Student: The target is an Lrp/AsnC ligand binding domain-containing protein from a Chloroflexota bacterium: MATKAYVLLTTEPAKTKAIIAKMTKVPGVREANEVLGPYDVVLELEIERLEEMTDILRKSIRPVDGVLSTLTCVTMKPV

The starting binder is an antibody Fv: VH: QVQLQQSGTELKKPGASVKISCKATGYTFTRYVMEWIKQRPGHGLEWIGEIRPSNGKTNYNENFKGKATFTANTSSNTVYMQLSSLTSEDSAVYYCARLEPPFSLGYWGQGTLVTVSA VL: DIVMTQSQKFMSTSVGDRVSVTCKASQNIENYLAWYQEKPGQSPKTLIYSAKDRASGVPDRFTGSASGTDFTLTITNVQSEDLAEYFCQQGYGDTSTFGGGTKLEIK

Computed backbone of the complex, before any changes:
Amino acid sequence: MATKAYVLLTTEPAKTKAIIAKMTKVPGVREANEVLGPYDVVLELEIERLEEMTDILRKSIRPVDGVLSTLTCVTMKPV
Amino acid sequence: QVQLQQSGTELKKPGASVKISCKATGYTFTRYVMEWIKQRPGHGLEWIGEIRPSNGKTNYNENFKGKATFTANTSSNTVYMQLSSLTSEDSAVYYCARLEPPFSLGYWGQGTLVTVSA
Amino acid sequence: DIVMTQSQKFMSTSVGDRVSVTCKASQNIENYLAWYQEKPGQSPKTLIYSAKDRASGVPDRFTGSASGTDFTLTITNVQSEDLAEYFCQQGYGDTSTFGGGTKLEIK
């Protein structure tokens, strides 16, 4: 069963556009949007298993040059 | 097993159009970007562009804007490339390939030969 | 527009030799570089991804290296089956480009 997750990024300002271009190509990432606020980019992900989330973060998000921090929010199922 | 199966050889006249298909099996189709590559004899590989099947977003090589158009059908797990206003310059083998993060084309279709001649 | 230059169009070598295929990017592309092998009559095959990482099933005599914008595919102990054309590709941003290719011939 697929689960929706959000990953909030802080980024080096000069690299944000390049980061978005890279993130839109990551498997499981449905959207990557630059935002105003305490974070610079919001990623919307569809994940199938929890271990997939850690793999995506470790291999495809955190290593990207200019990504300074990540905050992951996994959605709760509706009641 | 990831497989990309392309449509067969096309013989066309100048000025016509052609639509090449690339059917994907063995993975969740909407999760991966699909790229298109042109190979003319003696000219190496040329990136045409890419499509994300989940939302239809495309990126094109500037040299192919107006020439190539990508679409995807998620119910049949198939991407398409249409080439318009064909000339002899469009005679080539065309490949689809799946983009692997962080970066490579890990799976390639078998190629589709397009021949444009009067 | 990122240009990828493979300055050597043709290279000749012998079985057992060591050969290096080079590729230069026109700007910083980080590690968003792949190397492909295309043998006659076959689709291209990924050898190296992320500039340095060997793809599954690729012999360890193929290695990728990088220094700034200069990228190198090194083949040690060249075998007759390495007769192929070798291409680099960058995927740094929204668009991508290939190098012009290097044909490796085995004497």

Where do they meet?

Tutor: Around target Lys25, which touches VH Val33 and VH Leu99 and forms a salt bridge with VH Glu50. Nearby, target Lys22 meets the VL loops, and target Glu52 pairs with VH Arg31. Binder residues carry VH or VL, all others are the target's, and numbering is sequential along each chain. All structures and outcomes here come from computation, not experiment.

Student: What happens with VH Glu50Asp and VL Glu30Asp?

Tutor: The prediction is about level, so the start remains the incumbent, our best design so far. The shorter acids keep their respective salt bridges to Lys25 and Lys22 but lose some packing, suggesting that length matters little here.

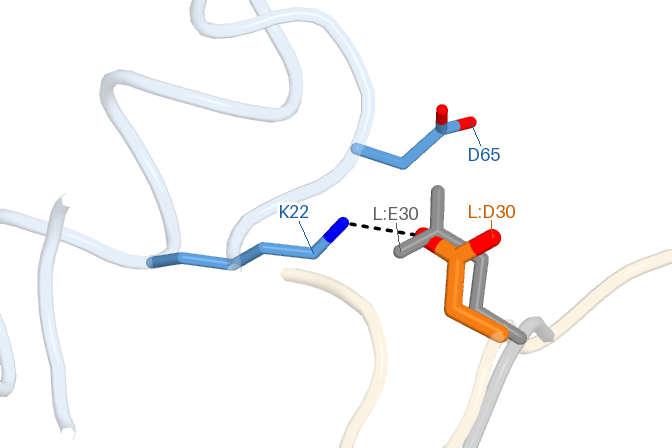
VL Glu30Asp beside Lys22 and Asp65, with the old side chain gray, the new one orange and target residues blue. In every panel, a dashed line is a polar contact in that particular model; a bond that most other predictions lack is treated as absent in the text.

Student: And VH Tyr32Ile with VH Pro101Leu?

Tutor: They come out far behind in the prediction and are dropped. Both still touch Pro27, but VH Val33 and VH Glu50 stop packing against Lys25, so the new shapes may shift the neighboring fit.

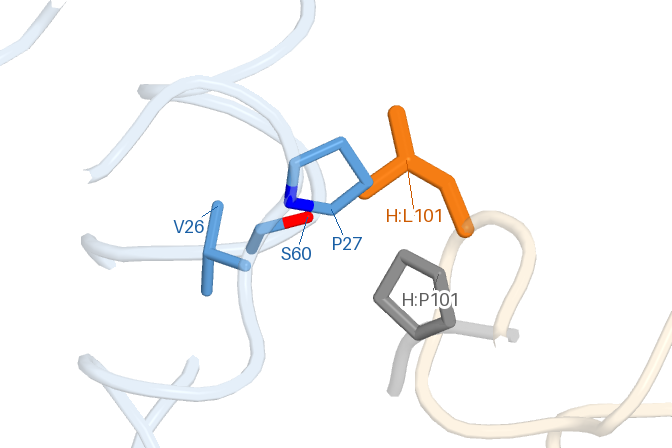
VH Pro101Leu with target Val26, Pro27 and Ser60.

Student: What about VH Leu99Val with VL Tyr32Ile?

Tutor: This step is predicted to diminish binding sharply, and the incumbent stays. Valine only grazes Lys25, while isoleucine loses the ring's contact with Lys22. Both may be too short for this pose.

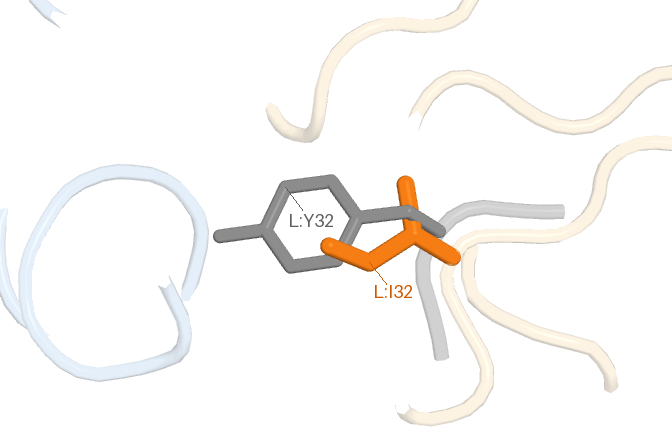
VL Tyr32Ile, with the old binder laid onto the new pose.

Student: How do VL Tyr32Phe and VL Asp94Leu fare?

Tutor: They roughly tie with the incumbent and are not kept. Phenylalanine still lies against Lys22, so the hydroxyl seems dispensable. Leucine retains the backbone hydrogen bond to Lys25 and adds contact with Ala21.

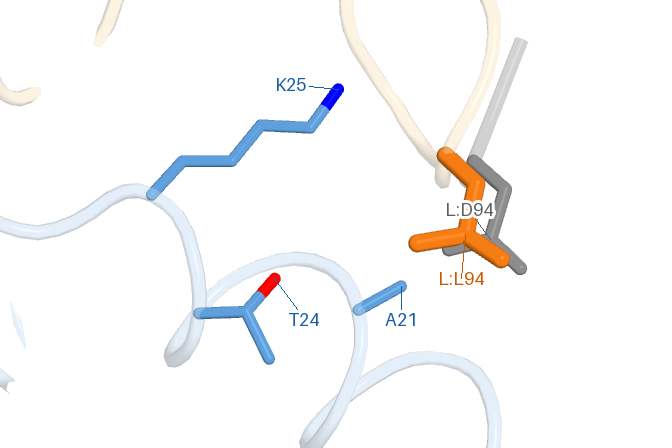
VL Asp94Leu with target Ala21, Thr24 and Lys25.

Student: And VL Tyr32Lys alone?

Tutor: It is far less likely to bind, by the model, and is discarded. No reliable pose emerges, so its contacts are unknown. Replacing a ring beside Lys22 with another positive charge plausibly causes repulsion.

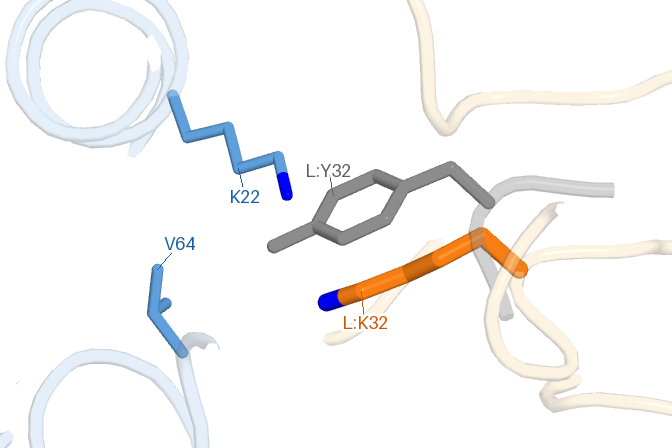
VL Tyr32Lys with target Lys22 and Val64.

Student: What of VH Pro101Ala with VL Glu30Arg?

Tutor: The pair comes out ahead in the prediction and becomes the incumbent. VL Glu30 pairs with Lys22 but sits near the like-charged Asp65; arginine forms a salt bridge with Asp65 instead. Alanine preserves the Pro27 contact. The charge reversal is a plausible cause, though this step cannot separate the mutations.

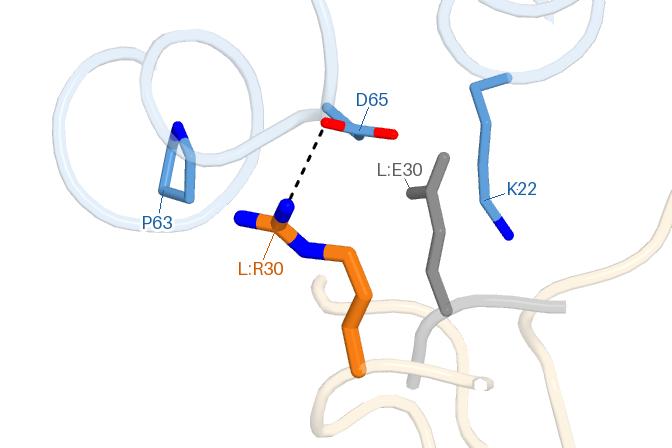
VL Glu30Arg with target Lys22, Pro63 and Asp65.

Student: What does VH Arg52Tyr do?

Tutor: Predicted binding hardly changes, so arginine stays. Hydrogen bonds to the backbone of Val29 and Arg30 give way to ring packing against Thr24 and Lys25, apparently an even trade.

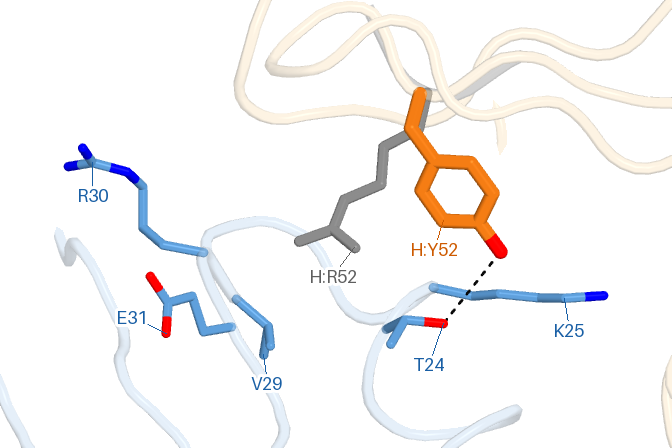
VH Arg52Tyr with target Thr24, Lys25, Val29 and Arg30.

Student: And VH Leu99Pro with VL Tyr32Leu?

Tutor: That design falls far behind in the prediction and is set aside. Neither replacement holds a steady contact, whereas the originals rest against Lys25 and Lys22. Lysine's long hydrocarbon stem offers a packing surface, and leaving it probably costs.

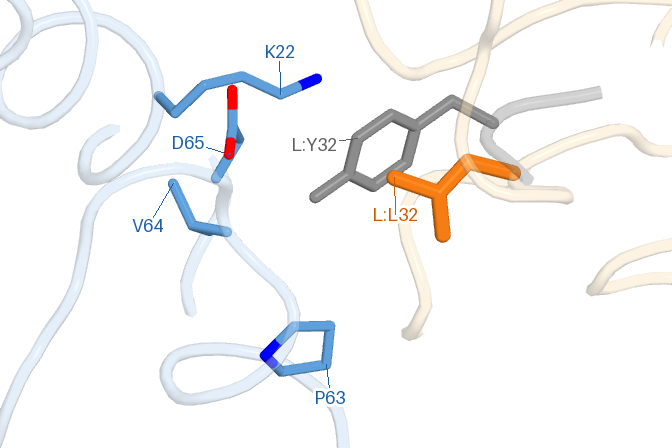
VL Tyr32Leu with target Lys22, Pro63, Val64 and Asp65.

Student: What about VL Asp94Leu by itself?

Tutor: It is predicted to boost binding and joins the incumbent. It gives up a salt bridge to Lys25 but keeps the backbone hydrogen bond and settles against Ala21 and Lys22. Nonpolar contact seems to suit this spot. Its earlier tie involves another background and a second mutation, so context appears to matter.

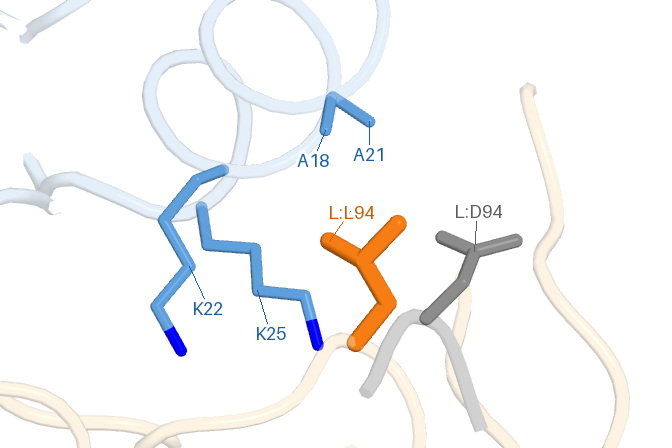
VL Asp94Leu with target Ala18, Ala21, Lys22 and Lys25.

Student: How about VH Ser54Tyr with VL Tyr49Asp?

Tutor: By the model, this design is more likely to bind, and both mutations carry forward. Tyrosine reaches target Arg30, where serine makes no lasting contact, and aromatic rings generally pack well against arginine. The VL framework position has no steady contact before or after, so contacts cannot explain its share.

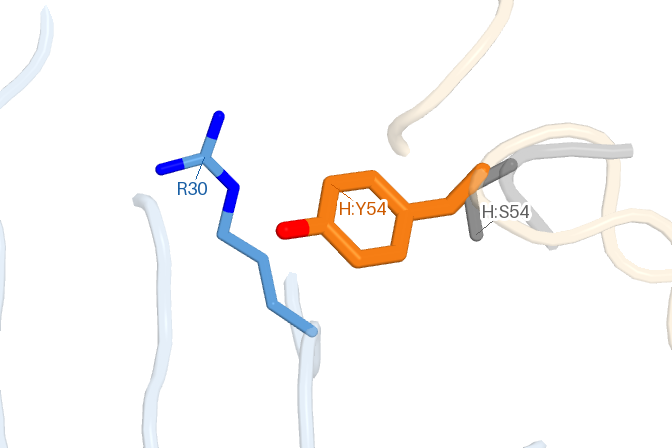
VH Ser54Tyr with target Arg30.

Student: And VH Arg31Ser, VH Tyr54Asp and VL Tyr32Asn together?

Tutor: They come out behind in the prediction, and the incumbent holds. Serine loses the salt bridges to Glu48 and Glu52, aspartate scarcely reaches Arg30, and asparagine loses a hydrogen bond to the Lys59 backbone. Any of these shortenings could contribute.

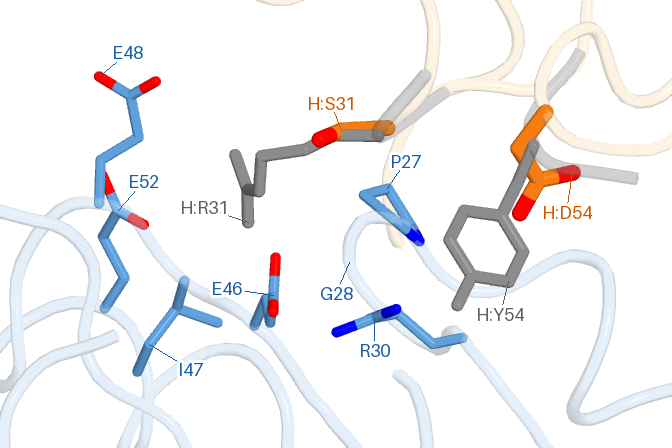
VH Arg31Ser and VH Tyr54Asp with target Gly28, Arg30, Glu48 and Glu52.

Student: What does VH Arg31Trp give?

Tutor: It is predicted to diminish binding, so it is dropped. Tryptophan packs broadly, including against Ala2 and Ile47, but cannot form the salt bridges to Glu48 and Glu52. This acidic patch seems to value positive charge over bulk.

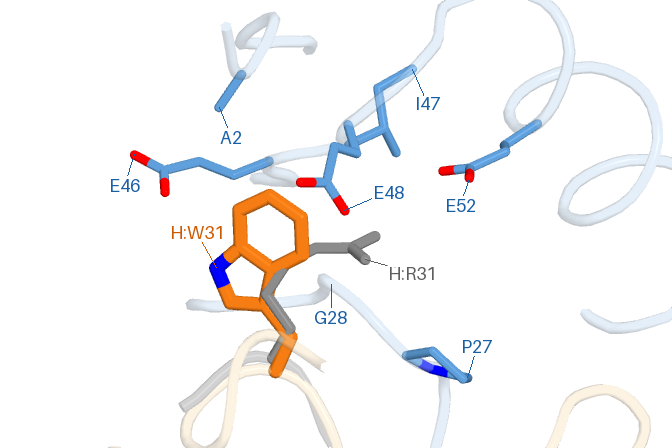
VH Arg31Trp with target Ala2, Glu46, Ile47, Glu48 and Glu52.

Student: And VH Pro102Ile?

Tutor: The model makes it less likely to bind, and proline stays. Contact moves from Lys59 to Ser60, while VH Ala101 leaves Pro27 and VH Phe103 leaves Lys22 and Lys25. The larger, branched residue may displace the loop.

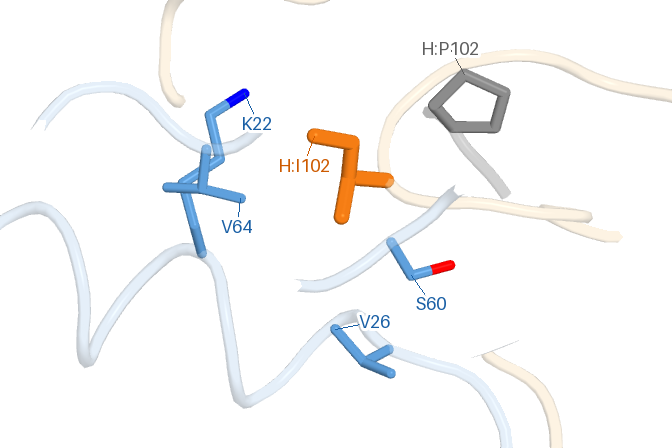
VH Pro102Ile with target Lys22, Val26, Ser60 and Val64, the old binder laid onto the new pose.

Student: What about VH Arg31Val, VH Glu50Gln and VH Tyr54Glu?

Tutor: The trio lands far behind in the prediction and is rejected. Its pose is too uncertain to read. Removing the charges that pair with Glu48, Glu52 and Lys25 is one possible explanation.

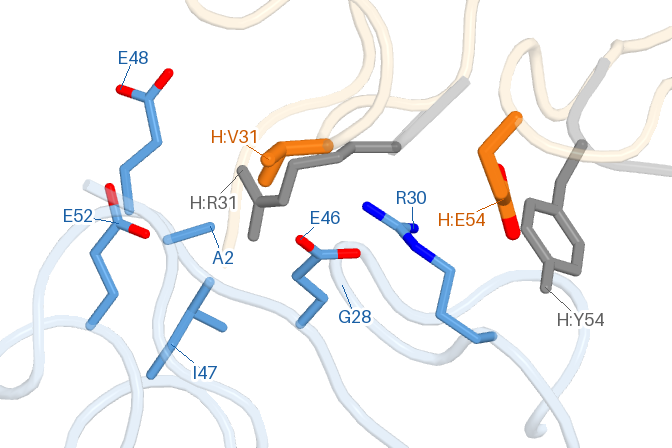
VH Arg31Val and VH Tyr54Glu with target Arg30, Glu46, Glu48 and Glu52.

Student: And VH Tyr54Phe, VL Tyr32Arg and VL Tyr92Leu?

Tutor: These are predicted to diminish binding greatly, leaving the incumbent in place. Phenylalanine keeps the Arg30 contact, but the new arginine puts positive charge near Lys22, and leucine loses a backbone hydrogen bond to that lysine. The VL mutations look the likelier cause, though neither is isolated.

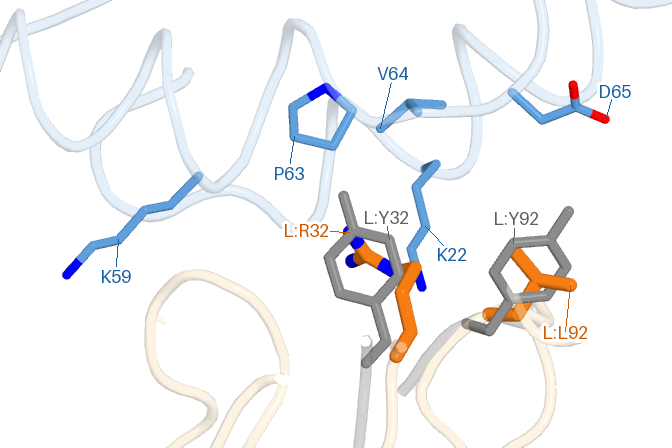
VL Tyr32Arg and VL Tyr92Leu with target Lys22, Lys59 and Asp65.

Student: How do VH Arg31Lys, VH Pro102Ala and VL Tyr32Phe fare?

Tutor: Together they come out ahead in the prediction and form the new incumbent. Lysine keeps the salt bridges to Glu48 and Glu52, alanine still touches Lys59, and phenylalanine trades a hydrogen bond to the Lys59 backbone for nonpolar contact with Pro63 and Val64. Elsewhere, VL Asp49 now pairs with Lys59 and VL Asp53 with Arg58. No single mutation can claim the gain.

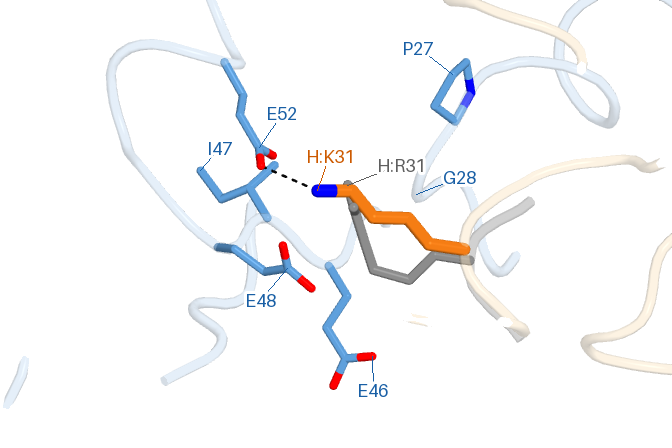
VH Arg31Lys with target Gly28, Glu46, Glu48 and Glu52.

Student: What of VH Thr28Ile, VL Phe32Ile and VL Tyr92Arg?

Tutor: The prediction is essentially unchanged, so none is adopted. VH Ile28 replaces a hydrogen bond to Glu48 with packing, VL Ile32 touches Pro63 but not Val64, and VL Arg92 meets Asp65 through a salt bridge instead of a hydrogen bond and packing. Gains and losses may cancel.

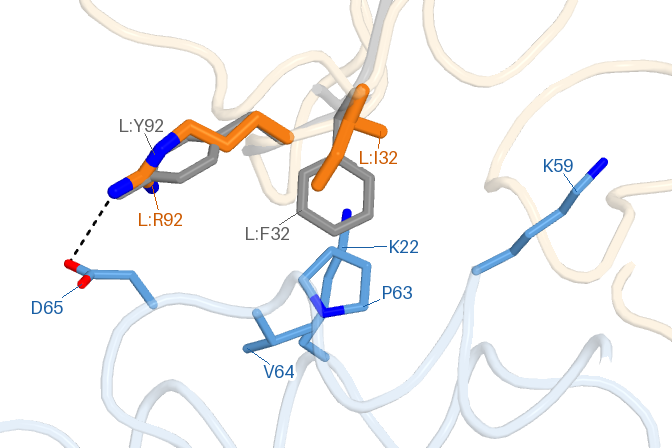
VL Tyr92Arg and VL Phe32Ile with target Lys22, Pro63, Val64 and Asp65.

Student: Which design is best overall?

Tutor: The incumbent, which is far more likely to bind than the start, by the model: VH: QVQLQQSGTELKKPGASVKISCKATGYTFTKYVMEWIKQRPGHGLEWIGEIRPYNGKTNYNENFKGKATFTANTSSNTVYMQLSSLTSEDSAVYYCARLEAAFSLGYWGQGTLVTVSA VL: DIVMTQSQKFMSTSVGDRVSVTCKASQNIRNFLAWYQEKPGQSPKTLIDSAKDRASGVPDRFTGSASGTDFTLTITNVQSEDLAEYFCQQGYGLTSTFGGGTKLEIK

Its VH carries Arg31Lys, Ser54Tyr, Pro101Ala and Pro102Ala. Its VL carries Glu30Arg, Tyr32Phe, Tyr49Asp and Asp94Leu.

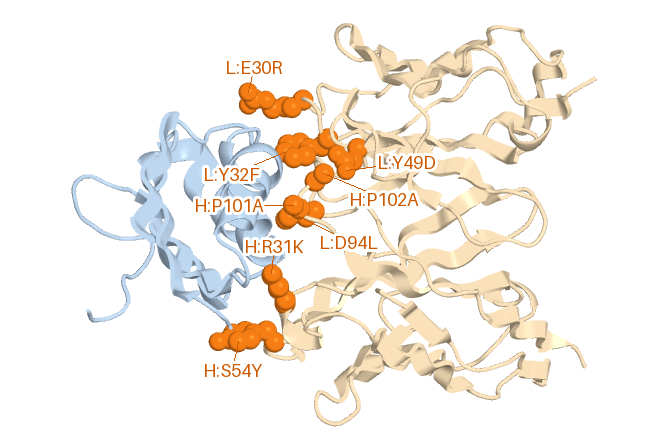
The final complex, with the target pale blue, the binder pale orange and side chains that differ from the start as orange spheres.

Student: So what does this target want from a binder?

Tutor: The predictions favor nonpolar packing around Lys22 and Lys25, supplied by VH Val33, VH Leu99, VH Phe103 and VL Leu94, with an acid at VH 50 for the charged tip of Lys25. Around that core they favor complementary charges: lysine or arginine at VH 31 for Glu48 and Glu52, arginine at VL 30 for Asp65, and acids at VL 49 and VL 53 for Lys59 and Arg58. They also lean toward rings at VH 54 and VL 32, although isoleucine at VL 32 is tolerated in one combination, and toward small residues at VH 101 and VH 102.

They disfavor positive charge at VL 32, an uncharged VH 31 and a bulky VH 102. Replacing VH Leu99 also looks risky, though that evidence comes only from paired mutations.